Target: thiol-disulfide oxidoreductase from Streptomycetaceae: MSEPVIVFDGTCGFCRTTVMHLARSRRLRLSGRLRAYQAVDLAIYGLTEQDARERMWLMHDGHLQGGAQAFAAWFATGSPVARRIGRALTLPGVRQVAEATYRLIARNRHRIPGPWEHTCAI

Starting antibody, heavy and light variable domains: VH: EVKLQESGPSLVKPSQTLSLTCSVTGDSVTGFRWSWIRQFPGNRLEYMGFVRDEDDTGYNPSLKSRISITRDTSKNQYYLDLNSVTTEDTAVYYCANPIRDYWGQGTTVTVSS VL: DIELTQSPATLSVTPGNSVSISCRASQSLQYSNGKNDLFWYQQKSHESPRLLIKYATTLESGIPSRFSGSGSGTDFTLSINSVETEDLAVYFCQQAYIRLFTFGGGTKLEIK

A model of the two together, with the target as the first chain:
């Protein structure tokens, strides 16, 4: 079936660095295409630029998931370790904490210090 | 093929609550933005609001104190509740995801005593 | 809140001639990558709206090529080249720049 598509904010250094590190992880072995939201027709996914700027999205087999649940779904594509992490993120209680944590980080991502200016723009 | 179908009463008395259901087939309501849009006599369209997940809603400020949009993922349905209606709420009500070009047939709701 | 002003409100045309419909936004709809979050819809009598144009200029699949969109920022135009009788409808612009969408007031196209 179709390959998962991960839609992220390509102009956000923190966001770009995070998805690139996860995608290159030899332990996680995640699958899927990484697409900066700036380079895709978001209407195909029913997303606005604001939606894509506010959180990461994953599209797979007609299902759209955002935020922490997008990470859970992405991890489900990977190694046994990754799949365990993904399943854990969907558990009641954990899901709510993960989503709350995700929102906090996403709102403050521009304040997170790091070497973001050294990451190549896509 | 994705289909949206509105259901609910066609006549509502002033001061009552208008409750409509949108049934979605061919796609999941999970993750996607699902909207209510109404069309007044004279063709003017008004975007009423949307629901995505339970924590992610947005409402037209002119309706904010009266409107609630909710969903039930197990039934693949989402709902409109509009409180304290007046004759000015008489309109055709659409459930929709307009940027994906999904529209229901529309249901006419008349507010009259 | 983003206000969209459409003009004219009504337009009469003879089949075969071309028309243009204007939509003006109260603020820029142009996003970070140059895209404009402006959409055009057609609504025929007794039907639901139908999407014509995405992102101000992109023709939706299945829409005749006589329809086109142009403009950027705050000023947008829907053009119909060589109007046909089946184009009798009301046309709406809609912004998706912010989470709360808004529609223009509509333009009724009449065929003489």
């Amino acid at each position: 079936m179709s390959e998962p598509v991960i839609v992220f904010d390509g102009t956000c250094g923190f966001c770009r660095t995070t998805v690139m590190h996860l995608a290159r992880s030899r332990r996680l072995r995640l699958s899927g295409r990484l697409r900066a939201y700036q380079a895709v027709d978001l209407a195909i996914y029913g997303l606005t630029e604001q939606d894509a700027r506010e959180r990461m999205w994953l599209m797979h087999d007609g299902h759209l998931q955002g935020g922490a649940q997008a990470f859970a779904a992405w991890f489900a594509t990977g190694s046994p370790v990754a799949r365990r992490i993904g399943r854990a993120l969907t558990l009641p209680g954990v899901r709510q904490v993960a989503e709350a944590t995700y929102r906090l980080i996403a709102r403050n991502r521009h304040r997170i210090p790091g070497p973001w200016e050294h990451t190549c723009a896509i | 093929e994705v289909k949206l179908q509105e259901s609910g009463p066609s006549l509502v008395k002033p001061s009552q609550t208008l409750s409509l259901t949108c049934s979605v087939t061919g796609d999941s309501v999970t993750g996607f933005r699902w909207s209510w849009i109404r069309q007044f006599p004279g063709n003017r369209l008004e975007y009423m609001g949307f629901v995505r997940d339970e924590d992610d809603t947005g409402y037209n400020p002119s309706l904010k104190s009266r409107i609630s949009i909710t969903r039930d993922t197990s039934k693949n349905q989402y709902y409109l509740d509009l409180n304290s209606v007046t004759t000015e709420d008489t309109a055709v009500y659409y459930c929709a995801n307009p940027i994906r070009d999904y529209w229901g047939q529309g249901t006419t709701v008349t507010v009259s005593s | 809140d983003i206000e969209l002003t459409q003009s004219p409100a009504t337009l009469s045309v003879t089949p075969g001639n071309s028309v243009s419909i204007s939509c003006r936004a109260s603020q820029s709809l142009q996003y970070s990558n140059g895209k404009n979050d402006l959409f055009w819809y057609q609504q025929k009598s007794h039907e639901s709206p139908r999407l014509l144009i995405k992102y101000a200029t992109t023709l939706e699949s299945g829409i005749p090529s006589r329809f086109s969109g142009s403009g950027s920022g705050t000023d947008f135009t829907l053009s119909i080249n060589s109007v046909e009788t089946e184009d009798l409808a009301v046309y709406f612009c809609q912004q998706a720049y912010i989470r709360l969408f808004t529609f223009g007031g509509g333009t009724k196209l009449e065929i003489k």

All structures and binding outcomes below were computed by a model, not measured in the laboratory. Residues are numbered sequentially along each chain.

### Design 1: heavy F32N

The substitution F32N, in the first heavy-chain CDR loop, is predicted to bind more tightly than the starting antibody, and it became the template. Phe32 had lain against target Tyr45, Met59 and Leu64, whereas Asn32 only grazed Tyr45 and Gly46. On the light chain, Tyr31 gained a hydrogen bond to the backbone of Gln50, and Arg99 came to rest against Asp51. The lost contacts do not explain the gain; perhaps the smaller side chain eased a crowded spot.

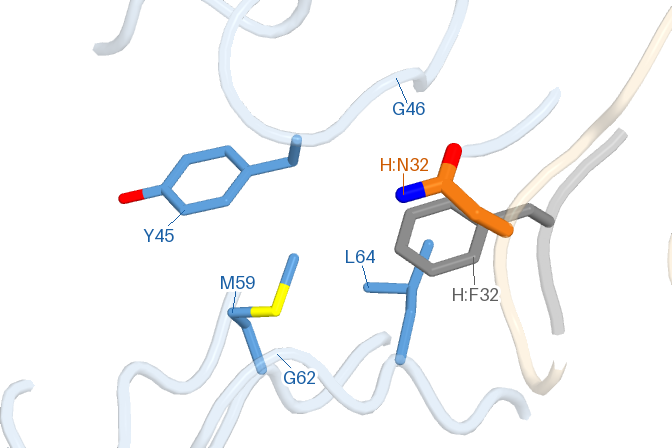
Close-up of heavy F32N (old side chain gray, new one orange) with target residues Tyr45, Gly46, Met59, Gly62 and Leu64 in blue. These views use one predicted model apiece and draw its polar contacts as dashes; some don't hold up in repeat predictions, and the text doesn't count them.

### Design 2: light D37Y

D37Y, in the first light-chain CDR loop, ranks far worse than the template and was not kept. Asp37 sat close to target Glu49, so two negative charges faced each other. Tyr37 removes that clash of charge, but the model could not settle on a placement for it. The contacts therefore offer no explanation.

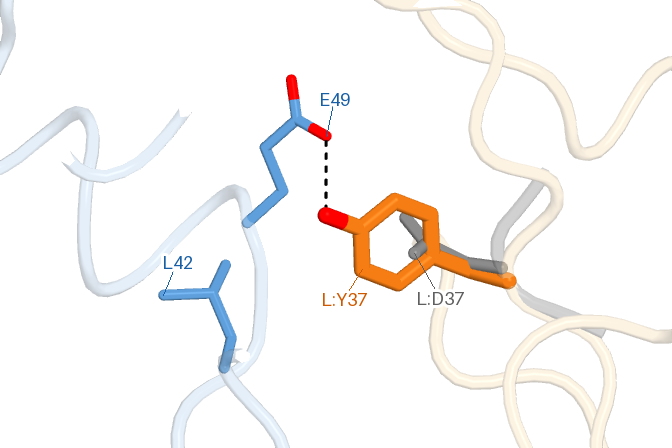
Close-up of light D37Y with target residues Leu42 and Glu49.

### Design 3: heavy G31L, light K35R, A96H and Y97T

Together, these four substitutions score far below the template, which stayed as it was. Heavy Leu31 gained contact with target His63. Light Arg35 kept its hydrogen bond to the backbone of Val40 but lost the salt bridge Lys35 had made with Glu49. Light His96 and Thr97, in the third CDR loop, only brushed the target, as Ala96 and Tyr97 had. Hydrogen bonds from heavy Arg100 and from light Tyr31 and Asn33 also disappeared. The loss of polar links may explain the drop, but no single substitution can be blamed.

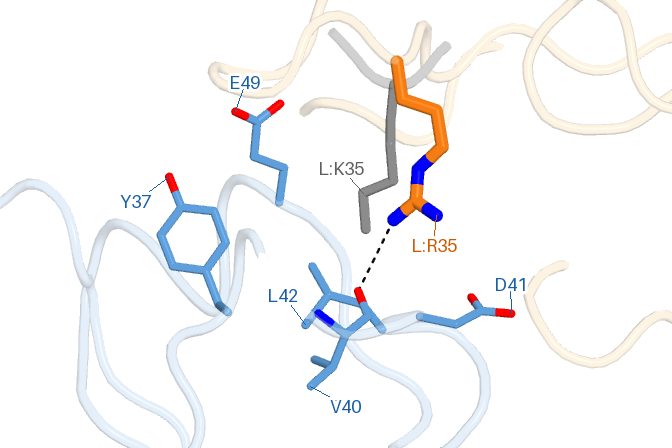
Close-up of light K35R with target residues Tyr37, Val40, Asp41, Leu42 and Glu49.

### Design 4: heavy E54Q and D56E, light F101L

This trio is predicted to be helpful, and all three substitutions entered the template. In the second heavy CDR loop, Glu54 and Asp56 had made no lasting contact. Gln54 now skimmed Leu64, Gln65, Gln69 and Arg95, while Glu56 formed a salt bridge with target Arg55. Light Leu101 touched Thr48 less than Phe101 had. The whole pose shifted: heavy Thr30 and Gly31 bonded to Gly62 and Asn32 to the backbone of Ile44, while heavy Ile99 and Arg100 lost contact with Gly46. The new pairing of opposite charges probably contributed, though its share cannot be separated out.

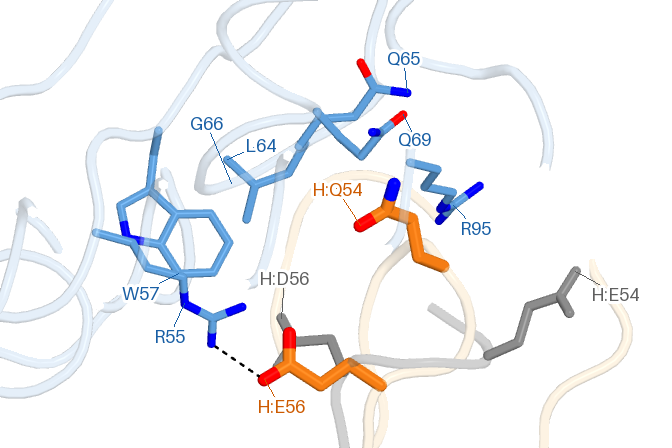
Close-up of heavy E54Q and D56E, with the old binder laid onto the new pose, and target residues Arg55, Trp57, Leu64, Gln65, Gly66, Gln69 and Arg95.

### Design 5: heavy R52S and I99L, light Y31T and R99S

The combination is predicted to bind more weakly, so the template was unchanged. Heavy Arg52 had formed a salt bridge with target Asp51 and lain against Trp57, although it was also near the like-charged Arg55; Ser52 did none of this. Light Ser99 kept the backbone hydrogen bond to Gln50 and gained others to Thr48 and Asp51, but lost salt bridges to Asp51 and Glu54. Light Thr31 touched only Glu49, where Tyr31 had also reached Tyr37, Gln38 and Leu42. Heavy Leu99, by contrast, covered more of the target than Ile99. Removing two positive charges facing acidic residues is a likely cost.

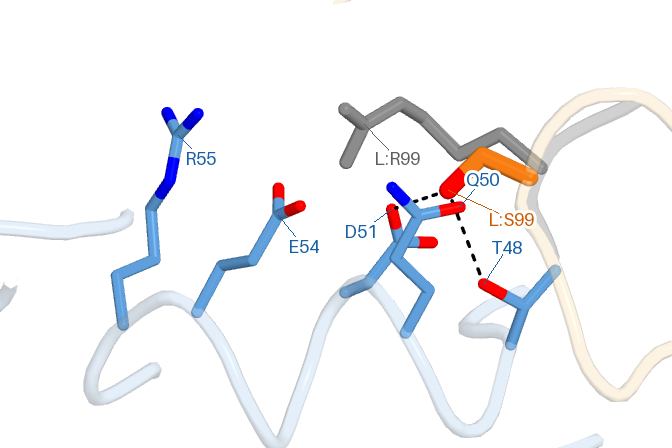
Close-up of light R99S with target residues Thr48, Gln50, Asp51, Glu54 and Arg55.

### Design 6: light D37Y

Tried alone on the current template, D37Y ranks worse and was set aside. This time Tyr37 was placed, lying against target Leu42 and Glu49, where Asp37 had merely grazed Glu49. Heavy Ile99 and Arg100 also regained contact with Gly46. However, heavy Thr30 and Gly31 lost their hydrogen bonds to Gly62, and Asn32 lost its bond to the backbone of Ile44. Those losses may have outweighed the local gain.

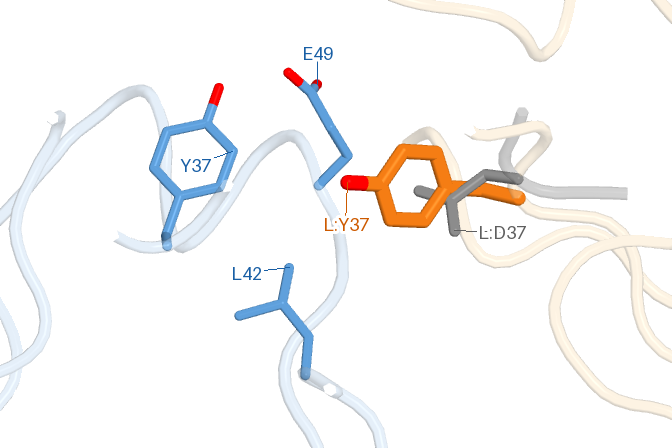
Close-up of light D37Y with target residues Tyr37, Leu42 and Glu49.

### Design 7: heavy V29I and I99L, light D37Y and I98N

As a set, these four substitutions are expected to enhance affinity, and all were carried into the template. Heavy Leu99, in the third CDR loop, lay against target Ala43 and Gly46, while Ile99 had met only Ala43. Light Tyr37 again covered Leu42 and Glu49. Light Asn98 exchanged Ile98's contact with Gln50 for a backbone hydrogen bond to Thr48. Heavy Ile29, like Val29, made no lasting contact. Heavy Arg100 also regained its hydrogen bond to the backbone of Ile44. Since D37Y alone had scored below this same template, its partners evidently matter, though which of them is unresolved.

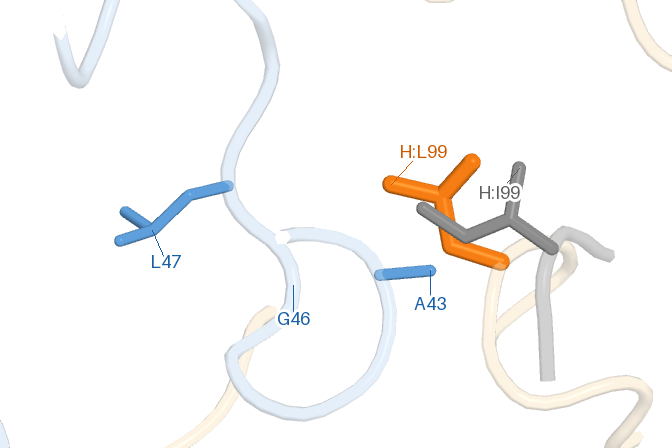
Close-up of heavy I99L with target residues Ala43, Gly46 and Leu47.

### Design 8: heavy T30M, light Y31L and Y37R

This design scores below the template, and nothing was carried forward. Heavy Met30 still touched target His63 but lost Thr30's hydrogen bond to the backbone of Gly62. Light Leu31 kept Glu49 and gave up Arg53. Light Arg37 formed a salt bridge with Glu49 but left Leu42, and light Lys35 lost its bond to Val40. One favorable charge pair apparently did not repay the other losses.

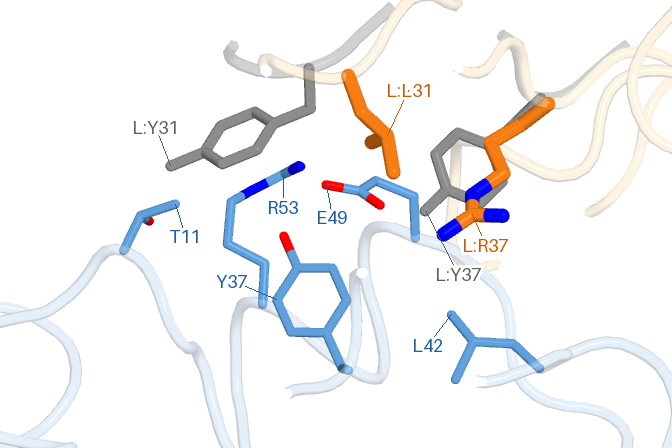
Close-up of light Y37R and Y31L with target residues Thr11, Tyr37, Leu42, Glu49 and Arg53.

### Design 9: heavy L99F, light Y37G and Y55W

The three substitutions are predicted to be harmless together, ranking level with the template, which was retained. Heavy Phe99 added Thr48 to the contacts with target Ala43 and Gly46. Light Gly37 reached nothing, and light Trp55, in the second CDR loop, lost Tyr55's hydrogen bonds to Asp41 and to the backbone of Leu42 and Ala43. Heavy Arg100 left Ile44, while heavy Gln54 settled against Gln65. Gains and losses seem to have balanced.

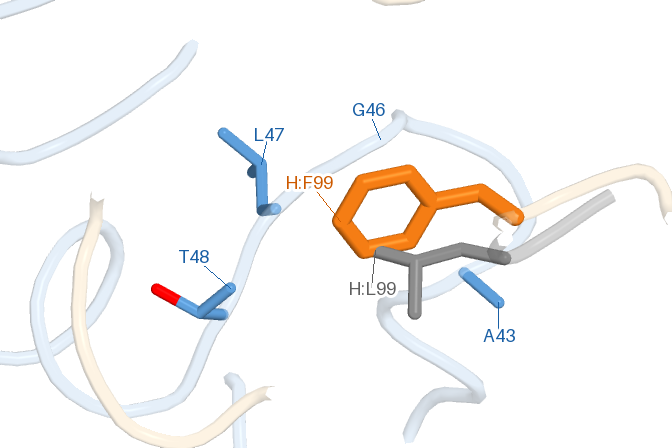
Close-up of heavy L99F with target residues Ala43, Gly46, Leu47 and Thr48.

### Design 10: light Y55T

Y55T alone makes essentially no predicted difference, and the template stayed in place. Thr55 lost every steady contact that Tyr55 had made with target Asp41, Leu42 and Ala43. Heavy Arg100 moved from Ile44 to Ala43, and heavy Asn32 gained a hydrogen bond to the backbone of Ala43. These small rearrangements may have compensated; a contact that looks rich is not always one the prediction depends on.

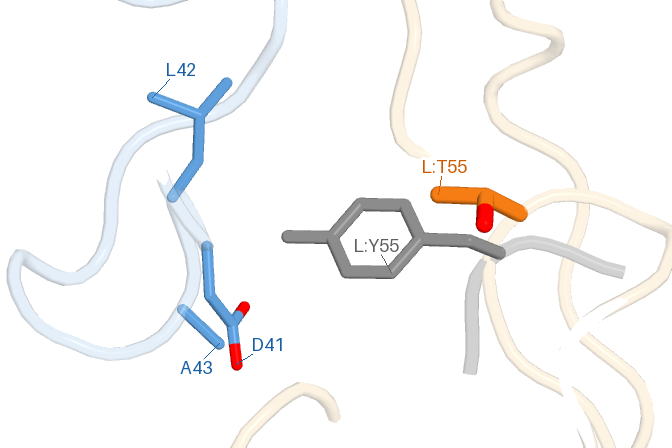
Close-up of light Y55T with target residues Asp41, Leu42 and Ala43.

### Design 11: heavy R52K and D53A, light A96S and Y97D

This group is expected to reduce affinity and was not adopted. Heavy Lys52 kept the salt bridge to target Asp51 but not the contact with Trp57. Heavy Ala53 lost Asp53's hydrogen bond to the backbone of Leu64. Light Ser96 preserved the backbone pairing with Glu49. Light Asp97 gained a salt bridge with Arg53, yet gave up Tyr97's contact with Glu49 and placed a like charge near it. That repulsion may have hurt, but the four changes cannot be separated.

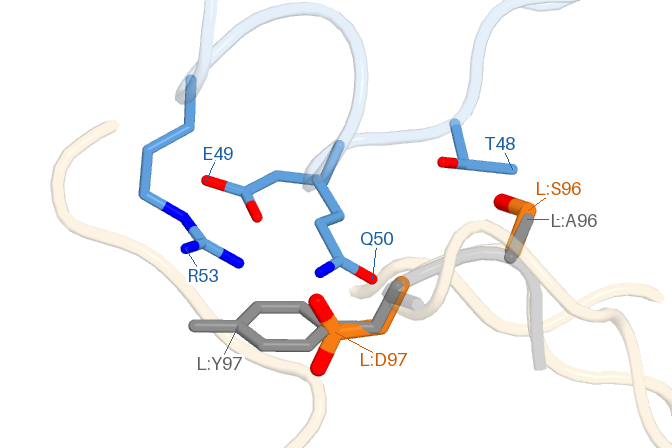
Close-up of light Y97D and A96S with target residues Thr48, Glu49, Gln50 and Arg53.

### Design 12: heavy N32Y, R52S and D53S, light Y97Q

Here too the prediction is weaker binding, and the template held. Heavy Tyr32 touched target Tyr45 and Met59 but lost Asn32's hydrogen bonds to the backbone of Ile44 and Gly46. Heavy Ser52 abandoned Asp51 and Trp57, while Ser53 kept its bond to Leu64 without the broader contact. Light Gln97 held its place and added a hydrogen bond to Glu49. Light Arg99 gained salt bridges to Asp51 and Glu54, which evidently did not make up for the losses on the heavy chain.

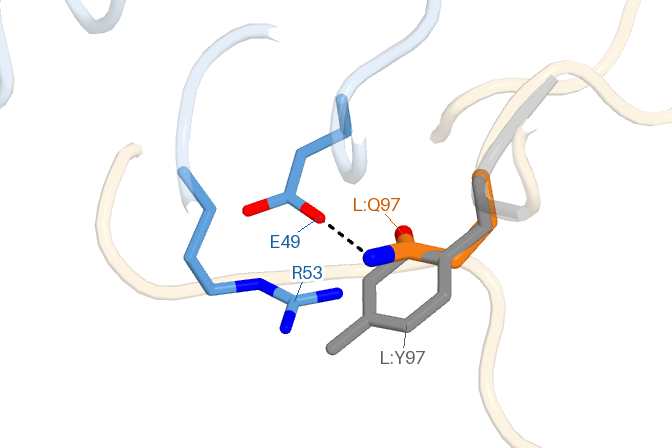
Close-up of light Y97Q with target residues Glu49 and Arg53.

### Design 13: heavy Q54E, light Y55L and N98Y

With these three substitutions the design ranks far worse, and none was kept. Heavy Glu54 formed a salt bridge with target Arg95 but also came near the like-charged Glu99. Light Leu55 retained only contact with Asp41. Light Tyr98 lost the backbone hydrogen bond to Thr48. The attraction and repulsion at Glu54 may partly cancel, but the contacts do not fully explain so large a fall.

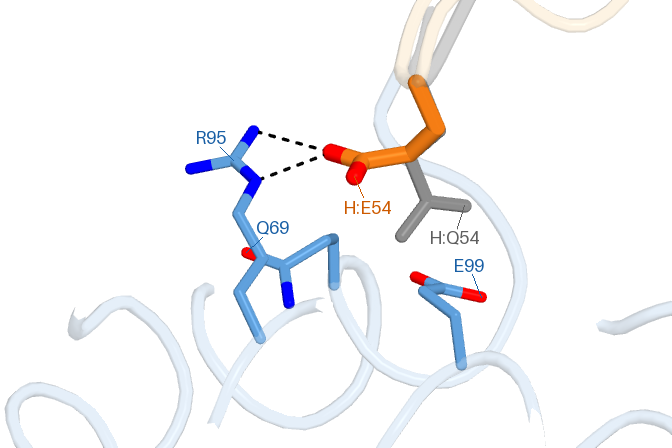
Close-up of heavy Q54E, with the old binder laid onto the new pose, and target residues Gln69, Arg95 and Glu99.

### Design 14: heavy T30H and L99I, light Y97A

The trio is predicted to be harmful, leaving the template as it stood. Heavy His30 still met target His63 but lost the hydrogen bond to the backbone of Gly62. Heavy Ile99 touched Ala43, Gly46 and Leu47, slightly more than Leu99 had. Light Ala97 kept its backbone bond to Gln50 but was too small to cover Glu49. The losses at positions 30 and 97 are the likelier causes.

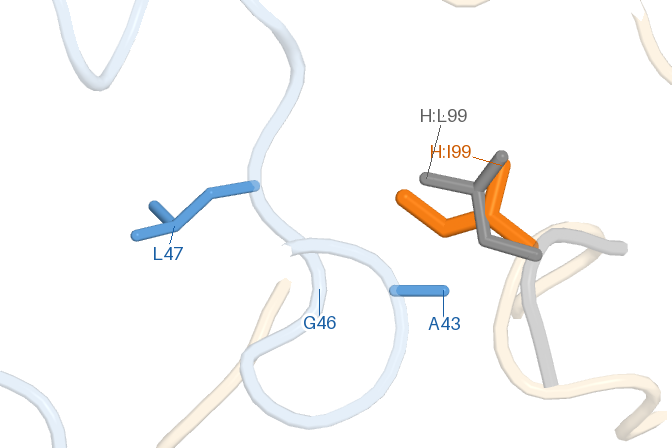
Close-up of heavy L99I with target residues Ala43, Gly46 and Leu47.

### Design 15: heavy T30Y and R33K, light R99Y

This combination scores far below the template and was dropped. In the template, heavy Arg33 formed a salt bridge with target Asp51 and a hydrogen bond to the backbone of Gly46, heavy Thr30 bonded to Gly62, and light Arg99 made a backbone bond to Gln50. The model gave no reliable placement for the new residues, so the cause stays open.

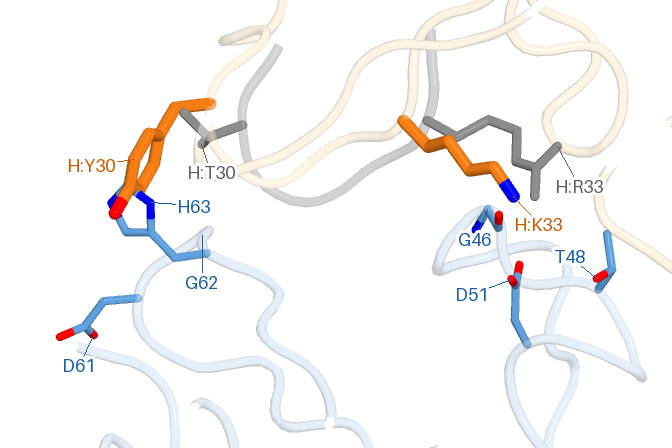
Close-up of heavy T30Y and R33K, laid onto the earlier design's pose, with target residues Gly46, Thr48, Asp51, Asp61, Gly62 and His63.

### Design 16: heavy N32Y and D53N, light F39L and Y55F

These four substitutions are predicted to bind much more weakly, and the template was kept. Heavy Asn32 and Asp53 had bonded to the target backbone at Ile44, Gly46 and Leu64; light Phe39 had covered Ala43, and light Tyr55 had bonded to Asp41. Again no trustworthy placement emerged, so the contacts cannot say which change did the damage.

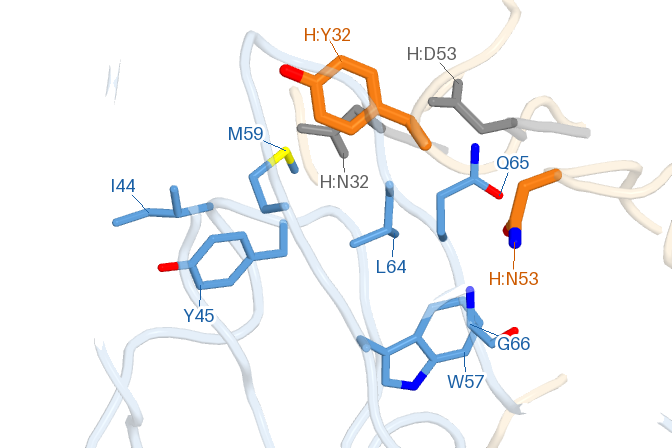
Close-up of heavy N32Y and D53N with target residues Ile44, Tyr45, Trp57, Met59, Leu64, Gln65 and Gly66.

### The best design and its lessons

The best of the series was Design 7, predicted to bind far more tightly than the starting antibody: VH: EVKLQESGPSLVKPSQTLSLTCSVTGDSITGNRWSWIRQFPGNRLEYMGFVRDQDETGYNPSLKSRISITRDTSKNQYYLDLNSVTTEDTAVYYCANPLRDYWGQGTTVTVSS VL: DIELTQSPATLSVTPGNSVSISCRASQSLQYSNGKNYLFWYQQKSHESPRLLIKYATTLESGIPSRFSGSGSGTDFTLSINSVETEDLAVYFCQQAYNRLLTFGGGTKLEIK

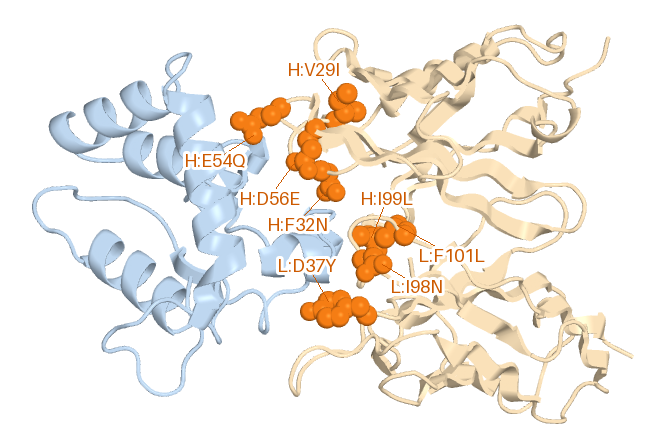
The whole final complex, with the target pale blue, the binder pale orange, and side chains that differ from the start shown as orange spheres.

The predictions favor a heavy chain that places positive charge opposite target Asp51. Arg52 also covers Trp57, and every replacement tried there, Ser or Lys, lost, though always in company. Arg33 makes a similar salt bridge, but was tested only once, in a group. At heavy position 32, small, polar Asn did better than Phe in a direct comparison, and designs returning to an aromatic Tyr fell. Thr30 and Asp53 suit the exposed backbone at Gly62 and Leu64; all their replacements lost, again within groups. Glu56 can pair with Arg55. Position 99 wants a hydrophobic side chain against Ala43 and Gly46, but the choice among Ile, Leu and Phe is unsettled.

On the light chain, Tyr97 and Tyr31 are best left as aromatic residues near Glu49 and Arg53, since the combinations that replaced them all ranked worse. Tyr37 helped only in the right company. Position 55 looks tolerant: Thr was neutral alone, although Leu and Phe appeared in designs that failed badly.

What to avoid, on this evidence, is bulk at heavy position 32, the loss of arginine facing Asp51, and new acidic groups near Glu49 or Glu99. Above all, substitutions should be retested as the template changes, because their predicted effects depend on their neighbors.